The target was a LiaF domain-containing protein from Dermacoccaceae.

Target sequence: MTDRTLHLNGTMGSTKRSGLWQVPRYVSIKRRLGSVELDFTQAEFVDETVDILVDLIGGSLEIRVPADVWVESSITTNLGSYEDHRKGNPDDPRIIMRLTGSTTAGSVEVRGPKKPIWPLRSKQA

Starting minibinder sequence: QENKDDNYLYMRIKFKPGVLMEIEVFPEGILILRVRYYGKVSKEEVKEDAKKLRKIFKNIGFELISYKLQRKKGYYEMVFEFKELNQ

The two are predicted to dock like this:
């Protein structure tokens, strides 16, 4: 496979990727007024490293990664935020994901796997 | 899977600690930007933020039509109305 970059570019609009999808070595996200949600928890990675270049103006990015993915960031924030809501990186990662670039008047959030159920409340019949 | 809605866009952004930003883009190229300060903030910080935001949105094609600053119960709120330049 020779296509090594996924481009998620646009002005206004929402993009969501989830379920089974192939994640190339490089991902480029350029958004002006828009949201991108990338759920990698069921994705197939074609390389052990994924470099994600982020260029957001007035936009948001949420990524969700499996527990065995190492995420590191050098994203510059200008009037905005970067938050990693996970407890930390794994000791022996399957994948290394590197976030670079910038957000201006925007946000980037990193999350771990969704919990599949709410706490159970059983009712006795 | 990609989910696109070209008629309306809404985003809520944690602008900085204690400050939330909401962006709504409507058909016809109208953009409403609300910035809410839920803590202590100086008038100088608010003015500087407003100048920066106006420039940022101008650079991506939105001209400021109106602006107001309001004291609400528990927060200050800036409200910007922008119009898309190429429409």
């Amino acid at each position: 496979m020779t296509d090594r970059t996924l481009h998620l570019n646009g002005t206004m609009g929402s993009t969501k990727r989830s379920g089974l999808w192939q994640v190339p070595r490089y991902v480029s996200i350029k958004r002006r007024l828009g949201s991108v949600e990338l759920d990698f928890t069921q994705a197939e990675f074609v390389d052990e490293t994924v470099d994600i270049l982020v260029d957001l103006i007035g936009g948001s990015l949420e990524i969700r990664v499996p527990a065995d993915v190492w995420v590191e960031s050098s994203i510059t924030t200008n009037l905005g935020s970067y938050e990693d809501h996970r407890k930390g990186n794994p000791d022996d990662p399957r994948i290394i994901m590197r976030l670079t670039g910038s957000t201006t008047a925007g946000s980037v959030e990193v999350r771990g796997p969704k919990k599949p159920i709410w706490p159970l409340r059983s009712k006795q019949a | 899977q990609e989910n696109k809605d070209d008629n309306y866009l809404y985003m809520r952004i944690k602008f900085k600690p204690g400050v939330l930003m909401e962006i709504e883009v409507f058909p016809e190229g109208i953009l409403i930007l609300r910035v809410r300060y839920y803590g202590k903030v100086s008038k100088e910080e608010v003015k500087e933020d407003a100048k920066k935001l106006r420039k940022i949105f101008k650079n991506i094609g939105f001209e400021l039509i109106s602006y107001k600053l309001q004291r609400k119960k528990g927060y200050y709120e800036m409200v910007f109305e922008f119009k898309e330049l190429n429409q």

All structures and effects reported here were computational predictions, not measurements.

The first variant of the binder was I13->L + M21->L + K52->I. In the starting design, strand residues I13 and M21 touched target G106 and A105, respectively, and helix residue K52 lay against target L79. Given these mutations, the model expected diminished binding. L13 shifted to target G58, G59 and S60, L21 only grazed A105, and I52 stayed on L79, while binder L31 lost target L33. Looser packing may have been responsible, but no single mutation could be blamed.

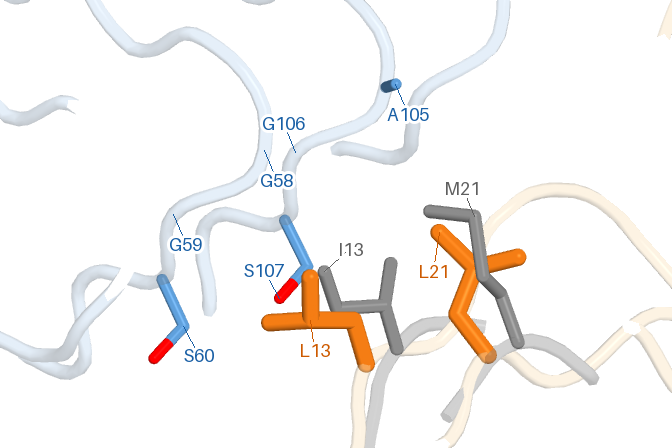
I13->L and M21->L near target G58, G59, S60, A105 and G106, with old side chains gray, new ones orange and target residues blue. The close-ups each come from a single predicted structure, whose polar contacts are dashed; the text follows the consensus of the predictions, so the two can differ.

F15->L changed a first-strand residue that touched target L79 and formed a backbone hydrogen bond with target G80. Predicted engagement of the target intensified greatly, and this variant became the running best. L15 kept both interactions and also reached target A105. The smaller, branched side chain probably fitted between these two target loops better than the rigid ring.

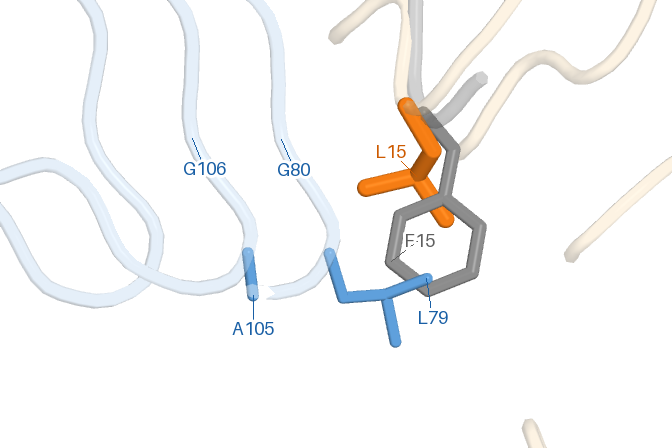
F15->L beside target L79, G80 and A105.

L9->Y replaced a first-strand leucine that rested on target M12, L33 and G34. Against the running best, predicted binding was weaker. Y9 touched target G13 and G34 and hydrogen-bonded to the S35 backbone, but left M12 and L33. The new bond apparently did not repay the lost hydrophobic packing.

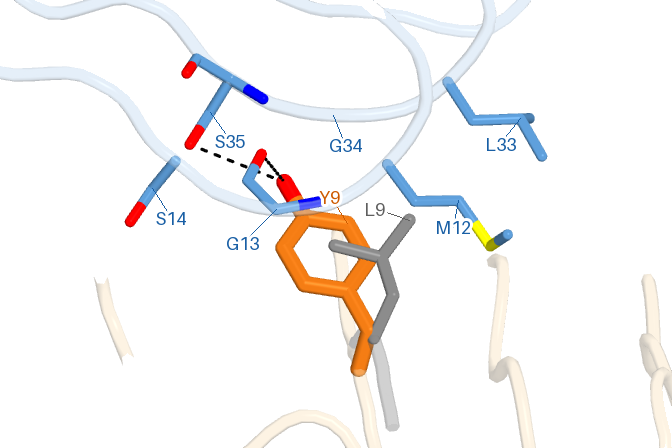
L9->Y among target M12, G13, L33, G34 and S35.

In D6->I + L15->K + I60->L, loop residue D6 had grazed target M12, L15 had held target L79, G80 and A105, and helix residue I60 had touched target R32, L33 and I57. The model expected greatly diminished binding. I6 settled on M12 and L60 kept the same partners, but K15 lost A105 and the G80 hydrogen bond. A charge at this nonpolar site was the likeliest cause, although it was not tested alone.

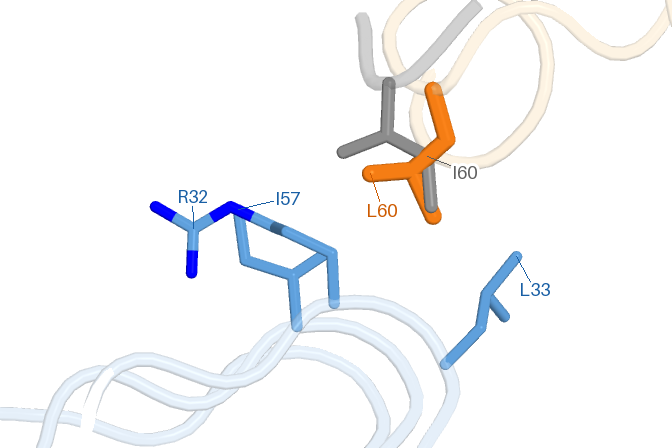
I60->L beside target R32, L33 and I57.

M11->Q + L15->K + I60->V altered L15 and I60 again, along with first-strand M11, which lay over target L33, G34 and G59. Modelled engagement waned sharply. Q11 hydrogen-bonded to the backbone of target G34 and G58, but neither it nor V60 reached L33, and K15 again kept only target L79. These combined losses plausibly outweighed the new bonds.

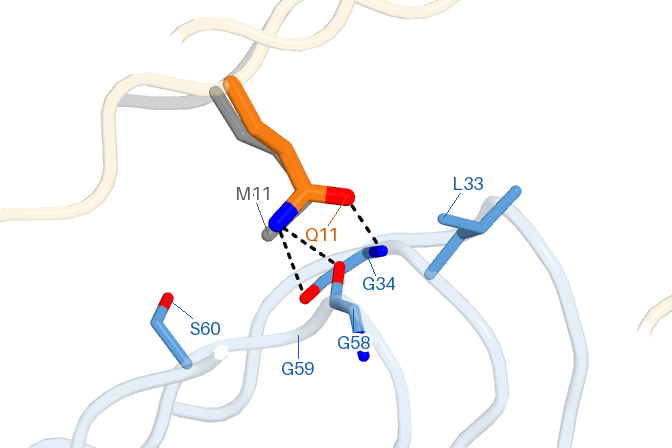
M11->Q near target L33, G34, G58 and G59.

K52->L + L53->V + I60->T changed the binder's helix, where K52 and L53 touched target L79 and I60 met target R32, L33 and I57. Relative to the running best, computed binding was far weaker. The binder could not be placed reliably on the target, so no contacts were available to explain the result.

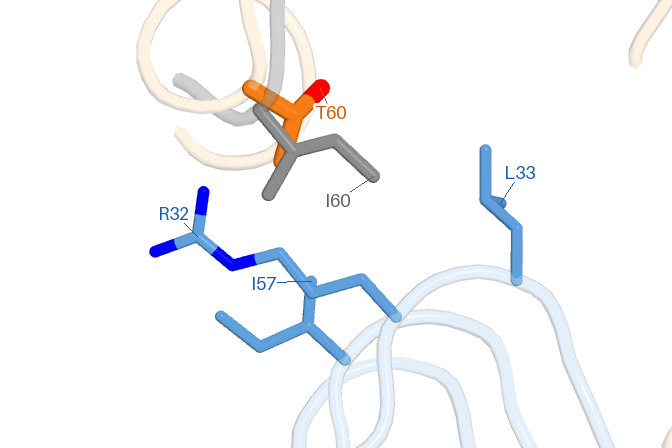
I60->T with target R32, L33 and I57.

In L9->F + L53->P + F62->Y, L9 had contacted target M12, L33 and G34, L53 target L79, and fourth-strand F62 target L33. Given these mutations, expected binding was greatly diminished. The new residues kept those partners, but binder K14 and L15 lost their backbone hydrogen bonds to target S81 and G80. Proline may have distorted the helix and displaced the first strand, though its effect was not isolated.

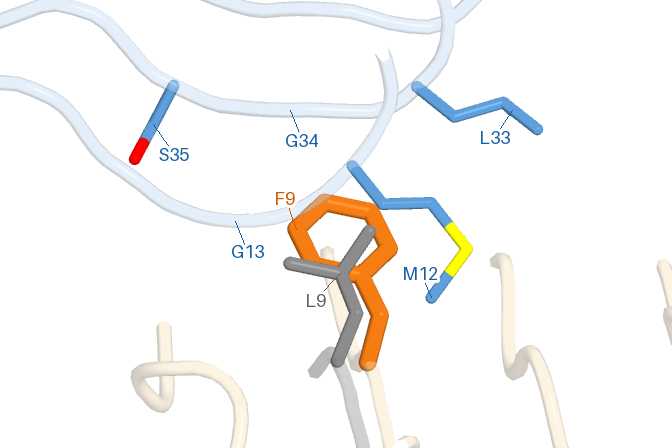
L9->F beside target M12, L33 and G34.

Q1->E + E2->D + I56->T involved the N-terminal loop, where Q1 had no stable contact and E2 grazed target S14, and helix residue I56, which touched target T104 and A105. Predicted engagement persisted essentially unchanged, and the mutations were not kept. Neither E1 nor D2 held the target. T56 retained only T104, while binder I13 picked up A105, perhaps in compensation.

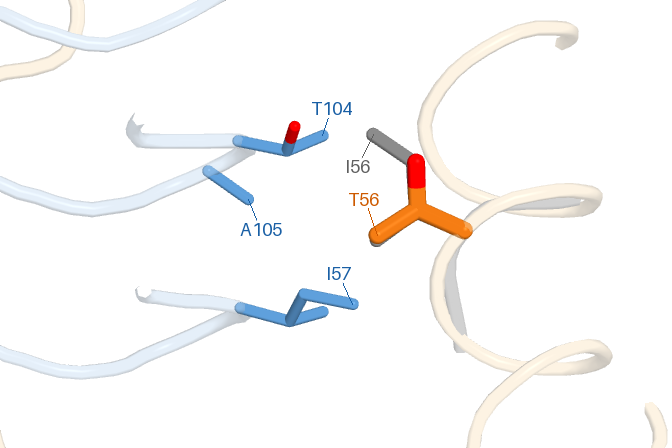
I56->T near target I57, T104 and A105.

E2->H + N3->Q + K16->L changed peripheral residues: E2 and first-strand K16 brushed target S14 and L79, respectively, and N3 had no regular partner. Predicted binding was about equivalent to that of the running best, which was retained. H2 and Q3 made no lasting contact, and L16 only skimmed target L79 and G80. Binder L9 lost target L33 and binder I56 lost target A105, apparently at little cost.

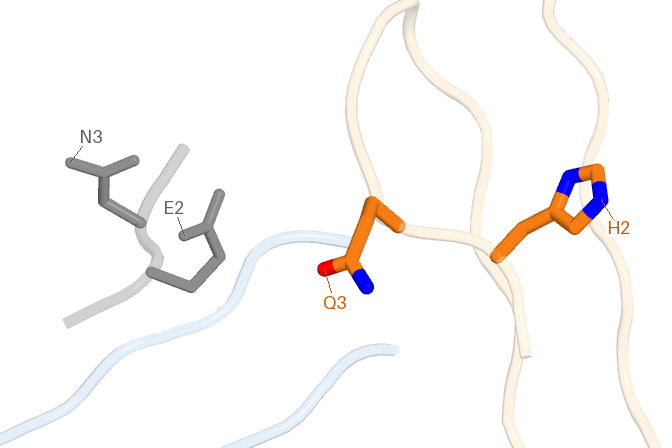
E2->H and N3->Q, with the old binder laid onto the new pose and no target residue near enough to draw.

In M11->N + L31->M + K58->E, M11 had covered target L33, G34 and G59, third-strand L31 had touched L33, and helix residue K58 had no stable contact. The model expected improved binding, and all three mutations joined F15->L in the running best. N11 hydrogen-bonded to target S60 and the G34 backbone, M31 stayed on L33, and E58 remained free. Binder F57 also gained contact with target L33, G58 and A105. A short amide plausibly suited the exposed backbone of these glycine-containing loops, but the gain could not be assigned to one mutation.

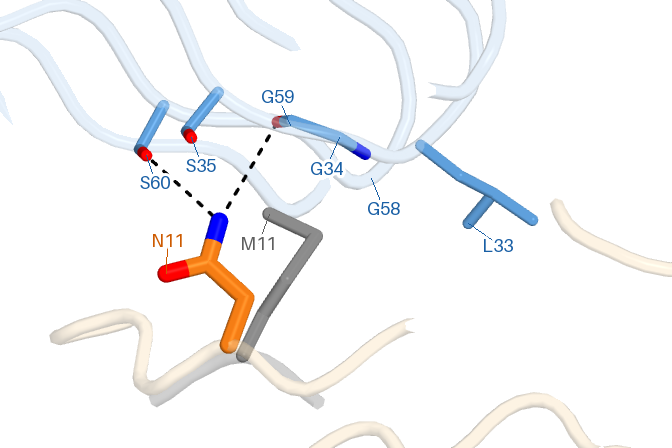
M11->N among target L33, G34, G59 and S60.

L9->Q + I13->L + I56->W replaced L9 on target M12, L33 and G34, I13 on target G58, G59, G106 and S107, and I56 on target T104 and A105. Computed engagement waned. Q9 kept M12 and bonded to the target G13 backbone but left L33 and G34, and L13 traded G58 and S107 for target S60. W56 added target N78 and L79, while binder I60 lost L33. Poorer coverage of L33 may have outweighed the tryptophan's wider reach.

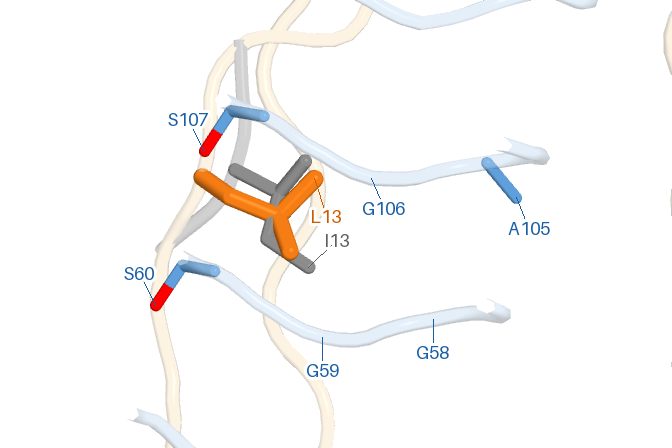
I13->L near target G58, G59, S60, G106 and S107.

L15->I exchanged the leucine on target L79, G80 and A105 for its isomer. Compared with the running best, modelled binding was about equivalent, and leucine was kept. I15 preserved both packing partners and the G80 hydrogen bond, suggesting that either branching pattern fitted the site.

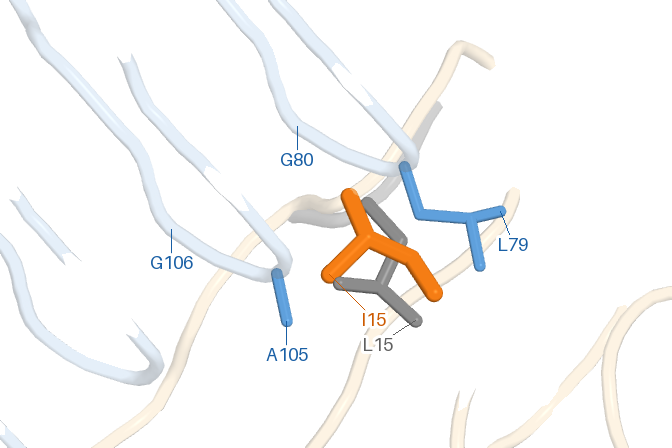
L15->I beside target L79, G80 and A105.

L9->A + L15->K + I60->L altered the residues facing target M12, L79 and I57, respectively, among other partners. Given this combination, the model expected greatly diminished binding. A9 touched only target G13 and K15 only L79, whereas L60 kept its contacts. Binder N11 switched its backbone partner from target G34 to G58, and binder I13 left target G58 and G59. Removing both leucines probably unseated the first strand.

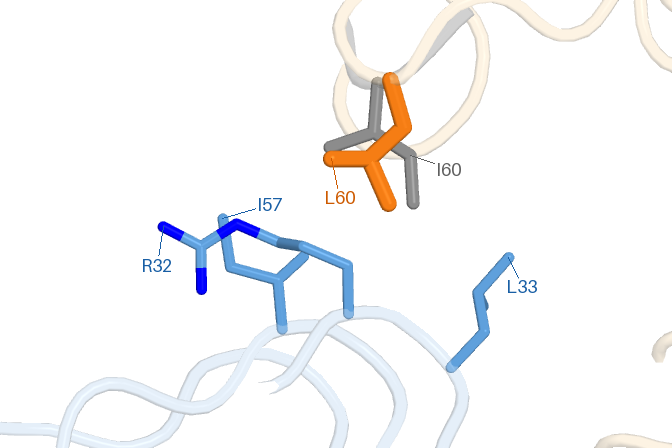
I60->L with target R32, L33 and I57.

In L9->N + D49->L + I60->D, L9 and I60 had flanked target L33, and helix residue D49 had touched target L79. Predicted engagement waned steeply. N9 had no stable contact, L49 stayed on L79, and D60 formed a salt bridge and a hydrogen bond with target R32 but left L33. Binder E84 also paired with R32, and binder Q1 bonded to the backbone of target L20. These polar gains seemingly could not replace the hydrophobic packing.

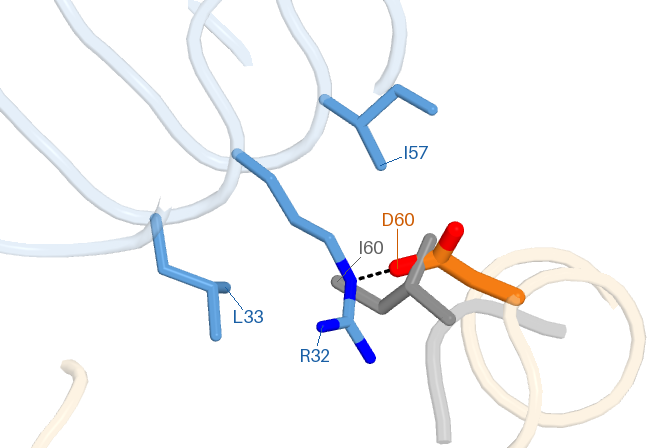
I60->D beside target R32, L33 and I57.

L15->V shortened the side chain that spanned target L79 and A105. Against the running best, computed binding was weaker. V15 kept L79 and the hydrogen bond to target G80 but lost A105, which binder I13 now touched. Valine was probably too short to bridge the two loops.

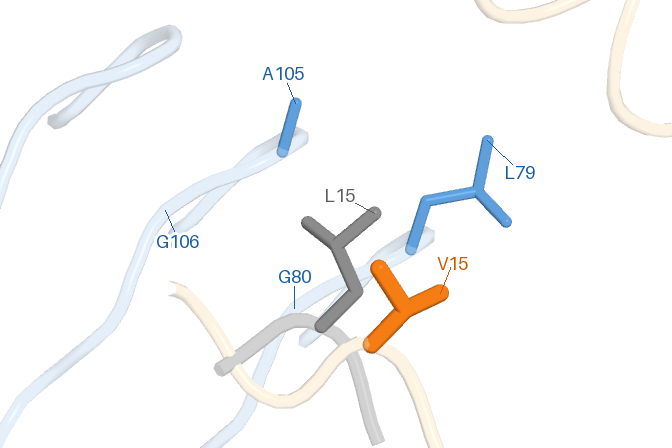
L15->V near target L79, G80 and A105.

K16->F replaced the lysine that lightly brushed target L79. The model expected greatly diminished binding. F16 and binder I56 now lay against L79, but binder D49 lost that contact, and binder L15 lost its hydrogen bond to target G80. Since leucine had been tolerated here in an earlier combination, the likely cause was the ring's bulk disturbing the backbone pairing, rather than the loss of charge.

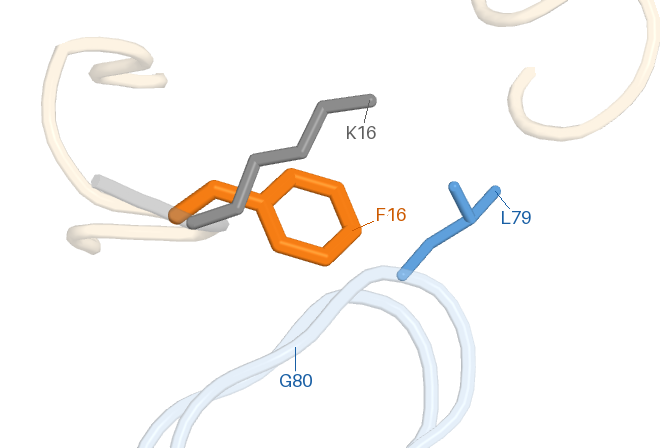
K16->F beside target L79 and G80.

N11->K replaced the asparagine that hydrogen-bonded to target G34 and S60. Modelled engagement waned. K11 made neither bond and only skimmed target S35 and S60, suggesting that the long, charged side chain fitted poorly against these loops.

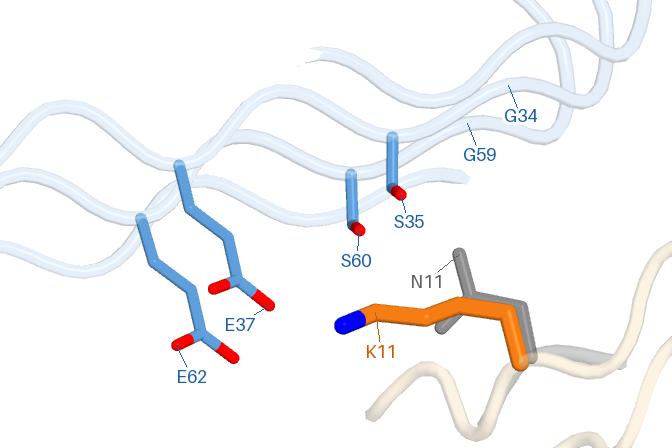
N11->K near target G34, S35 and S60.

The best design overall carried M11->N + F15->L + L31->M + K58->E. It had a confidently modelled interface and was predicted to bind far more strongly than the starting design.

Final sequence: QENKDDNYLYNRIKLKPGVLMEIEVFPEGIMILRVRYYGKVSKEEVKEDAKKLRKIFENIGFELISYKLQRKKGYYEMVFEFKELNQ

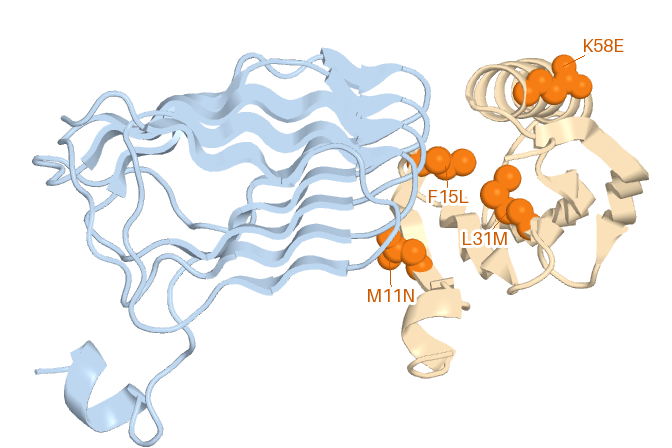
The whole final complex, with the target pale blue, the binder pale orange and side chains that differ from the start as orange spheres.

Overall, the predictions favored a binder that covered the target's exposed M12, L33, L79 and A105 with nonpolar side chains and hydrogen-bonded to the backbone nearby. The clearest preferences lay on the binder's first strand. Position 15 did best with leucine or isoleucine, which spanned target L79 and A105 and kept the backbone bond to G80, while neighboring K14 bonded to target S81 and formed a salt bridge with target E83. Position 9 favored leucine against target M12 and L33. At position 11, asparagine bonded to target G34 and S60 and outperformed lysine, although its advantage over methionine was seen only alongside other mutations.

Binder I13 lay over the target's glycine-containing loops, and binder I23, M31, F57, I60 and F62 surrounded target L33. Every variant that changed I13 or I60 fared worse, though always with other mutations present, whereas the first three binder residues appeared tolerant. The predictions disfavored phenylalanine, valine and probably lysine at position 15, tyrosine at 9, lysine at 11 and phenylalanine at 16, as well as trading the hydrophobic packing at positions 9 and 60 for polar contacts.